User: What is the target, and where does the binder sit?
Target sequence: MRDLFTYNWQVRDEWFNWCAEQPLEELTRQRDGGVGSILQTLLHIIDVEVSWIRAVMGKPDVPINSSEYYTLKEIRTLSQQLRPEIISYFDDDFFMEEKKKVYASWLDESFDKKDVIAHAIVHEVHHIGQLSVWARQLNQLPVSANYIGRNL
Starting binder: MRRRISYSEVADAFAERLRAGDPGVLEILRLVRDFFRSGSQRDRDAIREFYERADDDHRLFLEYAGNRVL

This is the structural model for those sequences.
Amino acid sequence: MRDLFTYNWQVRDEWFNWCAEQPLEELTRQRDGGVGSILQTLLHIIDVEVSWIRAVMGKPDVPINSSEYYTLKEIRTLSQQLRPEIISYFDDDFFMEEKKKVYASWLDESFDKKDVIAHAIVHEVHHIGQLSVWARQLNQLPVSANYIGRNL
Amino acid sequence: MRRRISYSEVADAFAERLRAGDPGVLEILRLVRDFFRSGSQRDRDAIREFYERADDDHRLFLEYAGNRVL
Repeated sequence: MRDLFTYNWQVRDEWFNWCAEQPLEELTRQRDGGVGSILQTLLHIIDVEVSWIRAVMGKPDVPINSSEYYTLKEIRTLSQQLRPEIISYFDDDFFMEEKKKVYASWLDESFDKKDVIAHAIVHEVHHIGQLSVWARQLNQLPVSANYIGRNL
Repeated sequence: MRRRISYSEVADAFAERLRAGDPGVLEILRLVRDFFRSGSQRDRDAIREFYERADDDHRLFLEYAGNRVL
């Protein structure tokens, strides 16, 4: 499970590098098939990851407003700043007790811990796939999605 | 460097209104839970229709809860 978060963060960082080579207009353009723009999609990924992992730990919600404009630099900084907090939840029994209930305040509902952790991982993978489609539409090579061969 | 307004105040207000039984917040939860489970266009349209008629506070609440289910 920890290696899947490391995979997601490696791929996300490569997409940040890819974005740094793009005109701002293409990063903010509203696009079909996703959650708005490339930048809004990256913010959404970060918000969903942090919100669900903090819910696993019973911590207060710290929402990110993905509808507001953030620069690429701000999004990269935010992503890096939030990872130590998430890593701090990986100690001891983080991945244990798969049937423990996790309360999501924005839904006023509880879910199995196993499903919440899996959701946070696969949700990002889904949205990264949308970035790959958009990169092809821009006649550019997408970041590799391969899990096999990464140094995890 | 631009500062971002924290959604923490929106999240706290959402929880407070829920405890008070605010009918708008109860409807937002129903709409968002329905779409979270179904992923259907019908449930997405219901969210849009609520948003178009809601006041500013309930639009913020729907944005807060609804963005998390995408």

Reply: The target is the damage-inducible protein DinB from Bacillales. A helical, 70-residue minibinder covers a site that includes the target's helical His44, Asp47, Ser51 and His123, its Asp61–Ser66 loop, and the stretch from Ser105 to Phe111. All structures and effects here are model predictions, untested by experiment.

User: What does Tyr7→Gln + Arg68→Phe do to the binder?

Reply: Predicted affinity decreases sharply, and no reliable pose emerges. In the template, meaning the best design so far, helix 1's Tyr7 lies against target Pro63, Ile64 and Asn65. Helix 4's Arg68 forms salt bridges with target Asp47 and Asp61, which phenylalanine cannot replace.

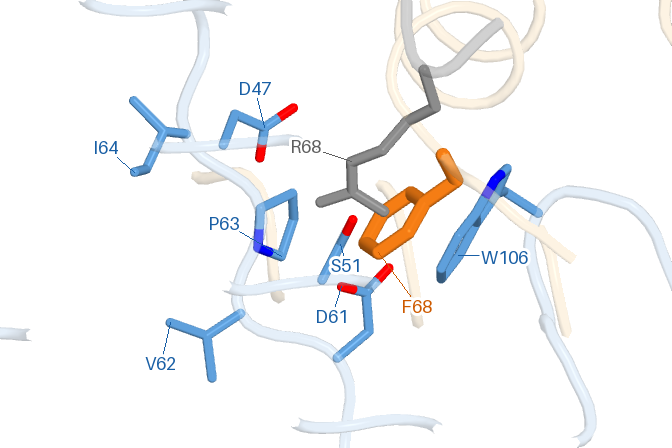
Arg68→Phe overlaid on the template's pose near Asp47 and Asp61, with the old side chain gray, the new orange and target residues blue. Here and below, any dashes link polar atoms that lie close in one sampled model; a bond that most other predictions lack is treated as absent in the text.

User: And Tyr64→Lys + Arg68→Asn?

Reply: The calculation strongly disfavors it and cannot place the binder confidently. Helix 4's Tyr64 normally hydrogen-bonds to target Asp61 and contacts Pro63 and Trp106. Lysine lacks that ring, while asparagine lacks arginine's reach and charge.

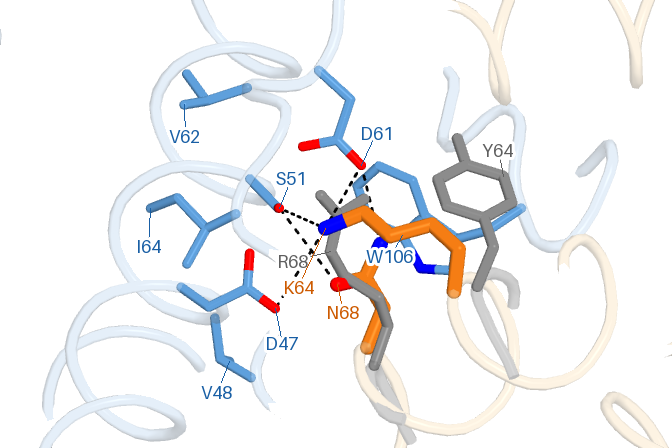
Tyr64→Lys + Arg68→Asn near target Asp47, Asp61 and Trp106.

User: What about Tyr7→Phe + Leu18→Arg?

Reply: This mutant is predicted to bind more tightly and becomes the template. Phe7 gives up a hydrogen bond to target Asn65 but still contacts it and Pro63. Also in helix 1, Arg18 adds a salt bridge to target Asp108, which leucine only touched. Charge pairing plausibly helps, though neither substitution is isolated.

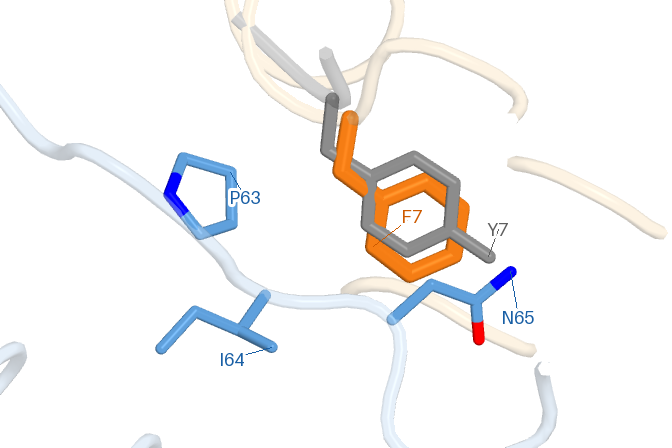
Tyr7→Phe beside target Pro63, Ile64 and Asn65.

User: Arg33→Leu + Arg68→Asn?

Reply: It is predicted to be highly deleterious, with no dependable pose. Helix 2's Arg33 hydrogen-bonds to the backbone of target Leu107 and Asp108 and pairs with Asp108's charge. Leucine can do neither, and Arg68's charge goes too.

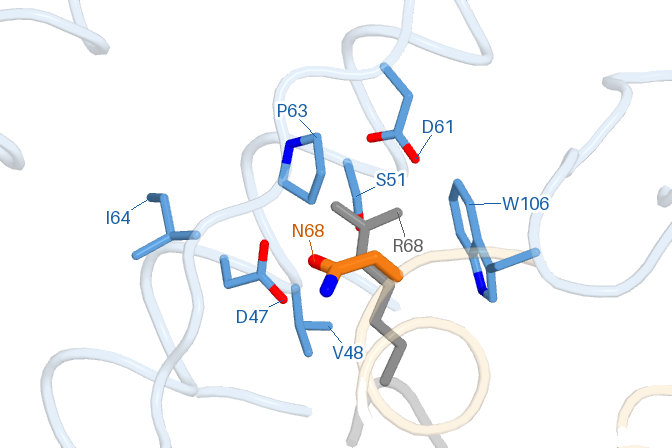
Arg68→Asn overlaid on the template's pose near target Asp47 and Asp61.

User: How does Arg18→Glu + Phe36→Lys fare?

Reply: Predicted affinity decreases steeply, and the pose is uncertain. Glu18 would bring negative charge toward target Asp108. Lys36 would put a charge where helix 2's phenylalanine meets target Trp52, Leu107 and Phe111, a hydrophobic patch. Either mismatch could be responsible.

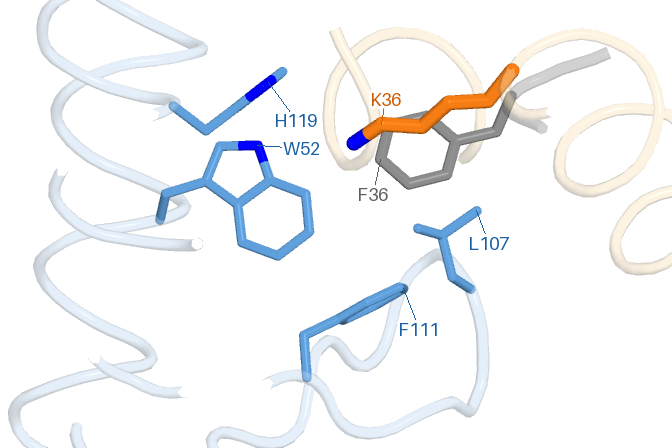
Phe36→Lys overlaid on the template's pose near target Trp52, Leu107 and Phe111.

User: What happens with Ile5→Val + Arg68→Ala?

Reply: Much weaker binding is predicted, without a trustworthy pose. Ile5, in the binder's opening loop, only grazes target Glu68. The likelier cause is Ala68, which cannot supply arginine's salt bridges or its packing against target Ser51, Pro63 and Trp106.

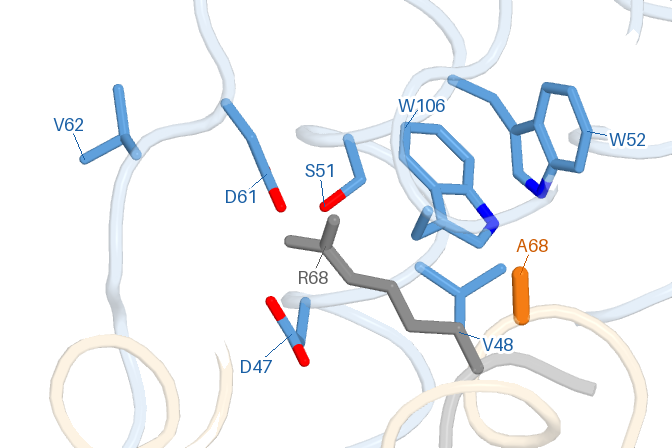
Arg68→Ala near target Asp47, Ser51, Asp61 and Trp106.

User: And Phe7→Tyr + Arg18→Ala?

Reply: The calculation disfavors it. Tyr7 lies along target Pro63, Ile64 and Asn65, whereas Ala18 makes no lasting contact. Losing the salt bridge to target Asp108 is the probable cost.

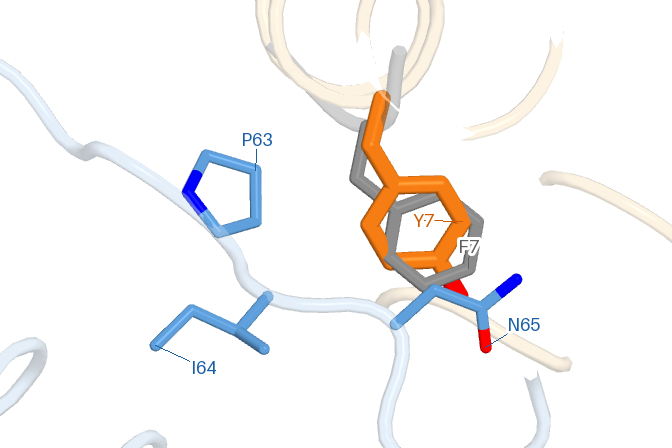
Phe7→Tyr beside target Pro63, Ile64 and Asn65.

User: Phe7→Leu + Tyr64→Val?

Reply: The pair is predicted to be roughly neutral, so the template stays. Leu7 keeps contact with target Pro63 and Asn65, but Val64 loses tyrosine's hydrogen bond and packing. New hydrogen bonds from binder Glu63 and Asn67 to target Asn65 may compensate, although binder Arg4 also loses contacts.

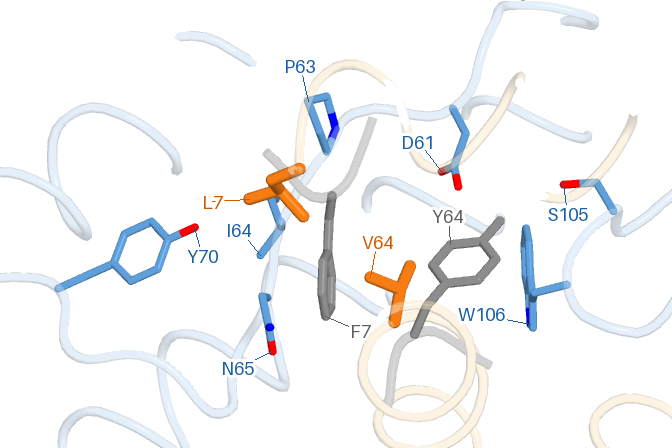
Phe7→Leu + Tyr64→Val near target Asp61, Pro63, Asn65 and Trp106.

User: What about Ile5→Tyr + Ala65→Tyr + Arg68→Val?

Reply: Predicted affinity decreases greatly, and no convincing pose remains. Helix 4's Ala65 rests against target Trp106, where tyrosine may be too bulky. Val68 cannot pair with the target's aspartates, and position 5 had little contact to lose.

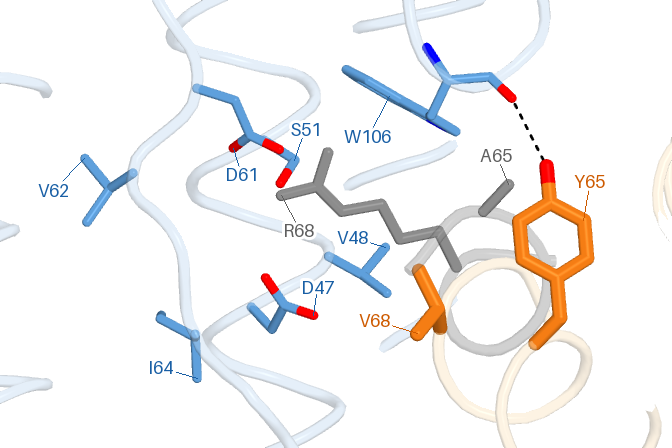
Ala65→Tyr + Arg68→Val near target Asp47, Asp61 and Trp106.

User: How does Arg33→Ala + Leu70→Phe compare?

Reply: It is strongly disfavored by the calculation. Ala33 loses arginine's bonds to target Leu107 and Asp108. At the binder's C-terminus, Phe70 keeps backbone hydrogen bonds to target His44, His123 and His127 but loses leucine's contact with Val35. Binder Phe14 also leaves target Trp106.

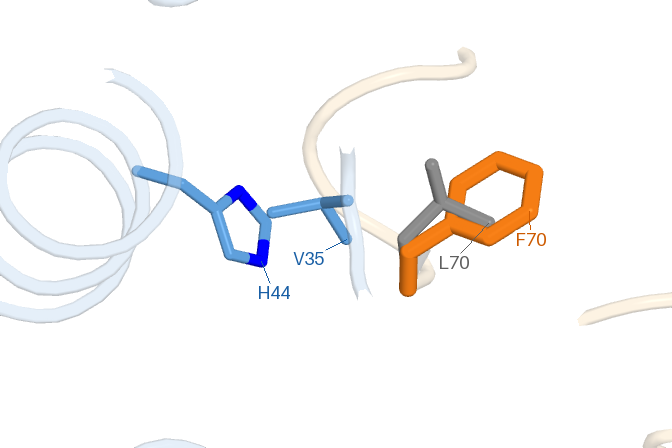
Leu70→Phe beside target Val35 and His44.

User: And Phe36→Leu + Ile47→Met?

Reply: Predicted affinity increases, making this the template. Leu36 stays against target Leu107 and Phe111 but no longer reaches Trp52. Position 47, in helix 3, has no stable target contact either way. Leucine suits a hydrophobic patch, but the contacts do not explain the gain.

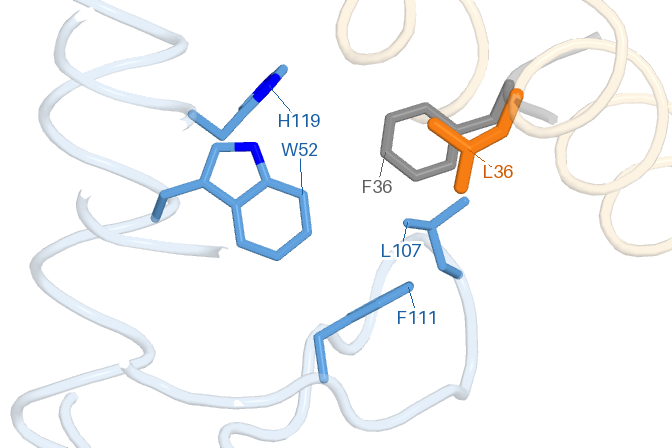
Phe36→Leu near target Trp52, Leu107 and Phe111.

User: Arg37→Lys + Asn67→Gln + Arg68→Asn?

Reply: This mutant is predicted to bind far more weakly, and its placement is unreliable. Helix 2's Arg37 pairs with target Glu109, as lysine might, and helix 4's Asn67 only brushes target His44 and Ser66. Those substitutions are conservative, so suspicion falls on losing Arg68.

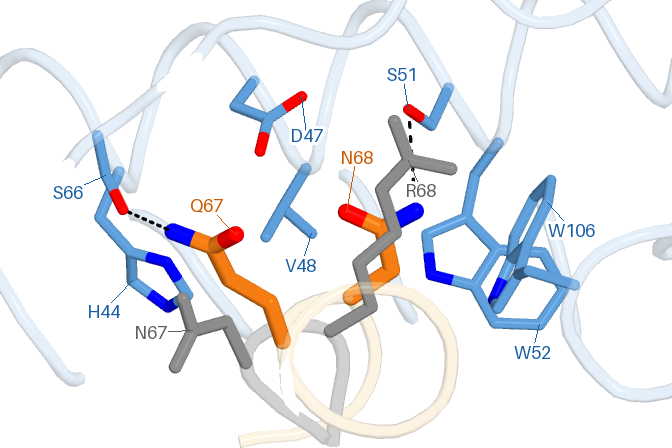
Asn67→Gln + Arg68→Asn near target His44, Asp47 and Ser66.

User: What does Phe14→Leu + Arg37→Pro + Arg68→His do?

Reply: The combination is predicted to be severely deleterious. His68 hydrogen-bonds to target Ser51 and touches Trp106, but the salt bridges vanish. In helix 1, Leu14 loses phenylalanine's contact with target Trp106. Pro37 abandons target Glu109 and may distort helix 2, so blame cannot be apportioned.

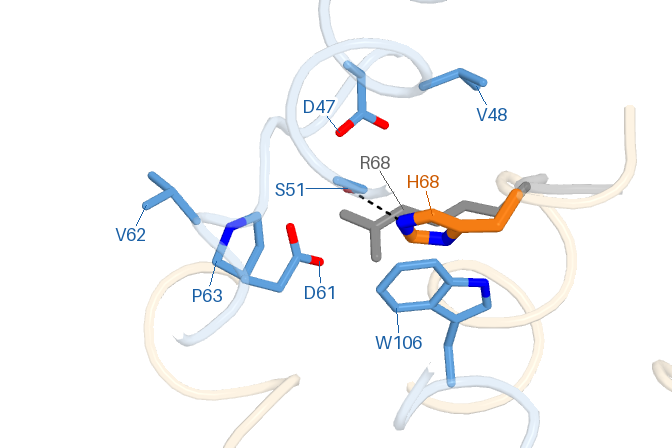
Arg68→His near target Asp47, Ser51, Asp61 and Trp106.

User: What about Phe7→Ile + Phe14→Ala + Asn67→Leu?

Reply: Predicted affinity decreases. Ile7 preserves contact with target Pro63, Ile64 and Asn65, and Leu67, like asparagine, only skims the surface. Ala14 no longer reaches target Trp106, so lost aromatic packing is a reasonable explanation.

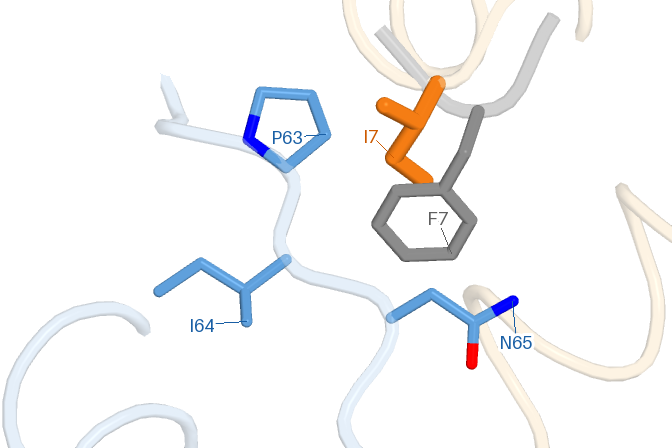
Phe7→Ile beside target Pro63, Ile64 and Asn65.

User: And Phe7→Met + Ala65→Leu?

Reply: The calculation disfavors it heavily. Met7 keeps target Pro63 and Asn65 but loses Ile64. Leu65 still touches target Trp106, yet binder Ala11, Val32 and Tyr64 each lose packing. Extra bulk at position 65 may push the surfaces apart.

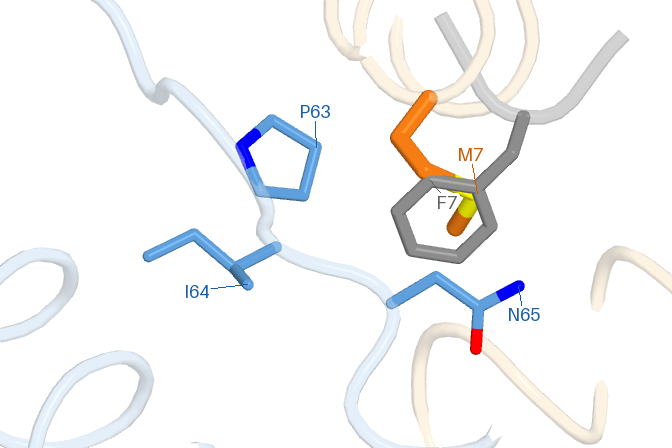
Phe7→Met beside target Pro63, Ile64 and Asn65.

User: How does Asp12→Pro + Arg37→Tyr + Leu70→Ile fare?

Reply: It is favored by the calculation and becomes the template. Tyr37 replaces the salt bridge to target Glu109 with a hydrogen bond and packing. Ile70 restores contact with target Val35 while keeping backbone bonds to His44 and His123. Helix 1's position 12 has no persistent contact before or after. The added packing may outweigh binder Arg33 losing its bonds to target Asp108, but no substitution can be credited alone.

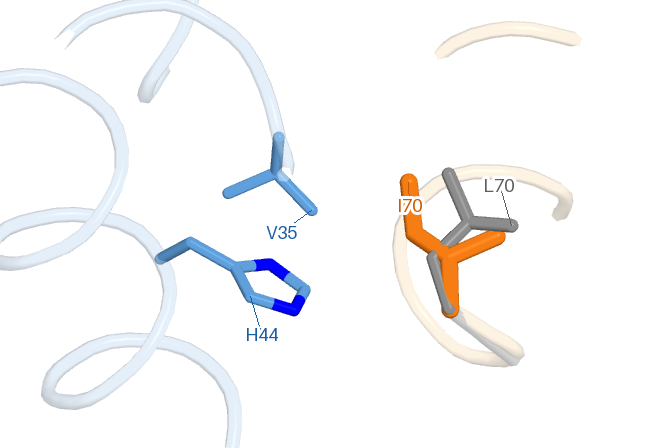
Leu70→Ile beside target Val35 and His44.

User: Ala11→Asn + Asn67→Gln?

Reply: Weaker binding is predicted. Gln67 gains hydrogen bonds to target His44, Asp47, Ile64 and Ser66. In helix 1, Asn11 bonds to target Ser105 but loses alanine's contact with Pro63, and binder Tyr64 stops packing against target Asp61. The new bonds may not repay the cost of burying polar groups and disturbing the fit.

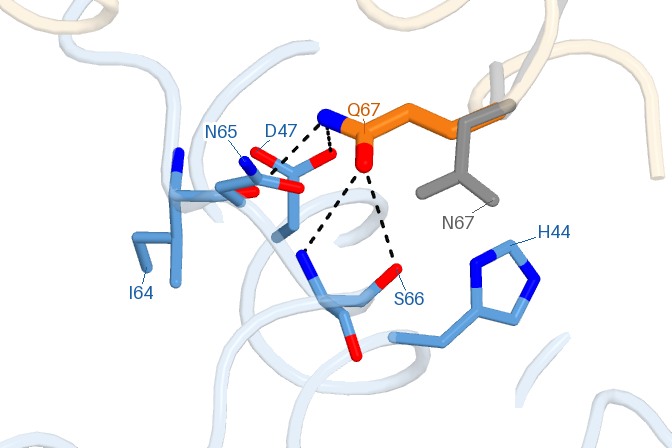
Asn67→Gln near target His44, Asp47, Ile64 and Ser66.

User: What happens with Arg33→Ile + Tyr64→Val?

Reply: Predicted affinity decreases sharply. Ile33 touches target Leu107 and Glu109 but loses the backbone hydrogen bond, while Val64 retains only target Pro63. Binder Tyr37 and Ile70 also lose contacts. Tyr64→Val appeared in a neutral mutant earlier, which points toward position 33, although the template has since changed.

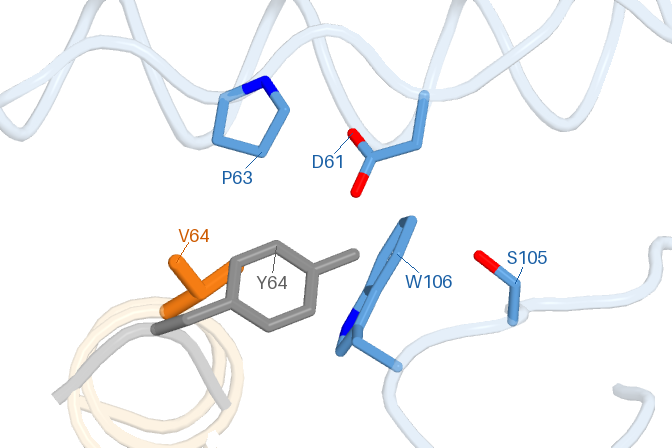
Tyr64→Val near target Asp61, Pro63 and Trp106.

User: And Arg68→Thr + Val69→Tyr?

Reply: It is predicted to be highly deleterious, with no credible pose. Threonine cannot form the salt bridges to target Asp47 and Asp61. Helix 4's Val69 only lightly touches target Leu107, and a larger tyrosine might also crowd the interface.

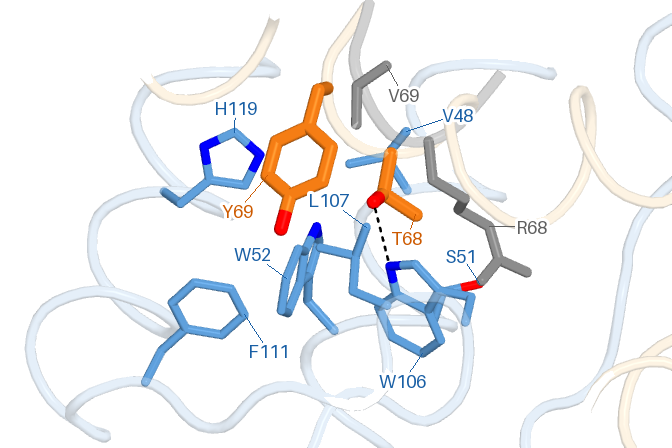
Arg68→Thr + Val69→Tyr near target Ser51, Trp106, Leu107 and Phe111.

User: Which design comes out best overall?

Reply: The last template, carrying Tyr7→Phe + Asp12→Pro + Leu18→Arg + Phe36→Leu + Arg37→Tyr + Ile47→Met + Leu70→Ile. It is predicted to bind far more tightly than the starting design, with a confidently modelled interface.
Final binder: MRRRISFSEVAPAFAERRRAGDPGVLEILRLVRDFLYSGSQRDRDAMREFYERADDDHRLFLEYAGNRVI

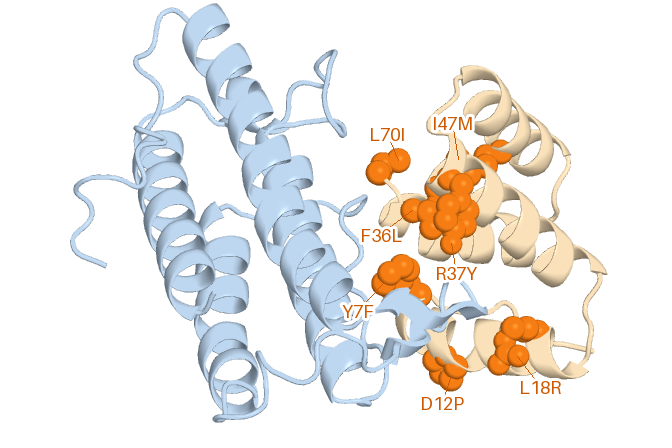
The final complex, with the target pale blue, the binder pale orange and side chains differing from the start as orange spheres.

User: So what does this target want from a binder?

Reply: The predictions most consistently favor arginine at binder position 68, bridging target Asp47 and Asp61. Every mutant replacing it is strongly disfavored, though each carries other substitutions. They also favor Arg18 beside target Asp108 and Arg33 bonding to the backbone of Leu107.

Around target Trp106, they favor an aromatic Phe14 and a small Ala65, with Tyr64 a less certain requirement. Binder Phe7 and Ala11 cover target Pro63, and Leu29 and Leu36 cover Leu107. Binder Tyr37 meets target Glu109, while Ile70 touches Val35 and offers its backbone to the histidines.

The calculations argue against removing those arginines, adding bulk at position 65, putting charge into the hydrophobic patch at position 36, or trading close packing for extra hydrogen bonds.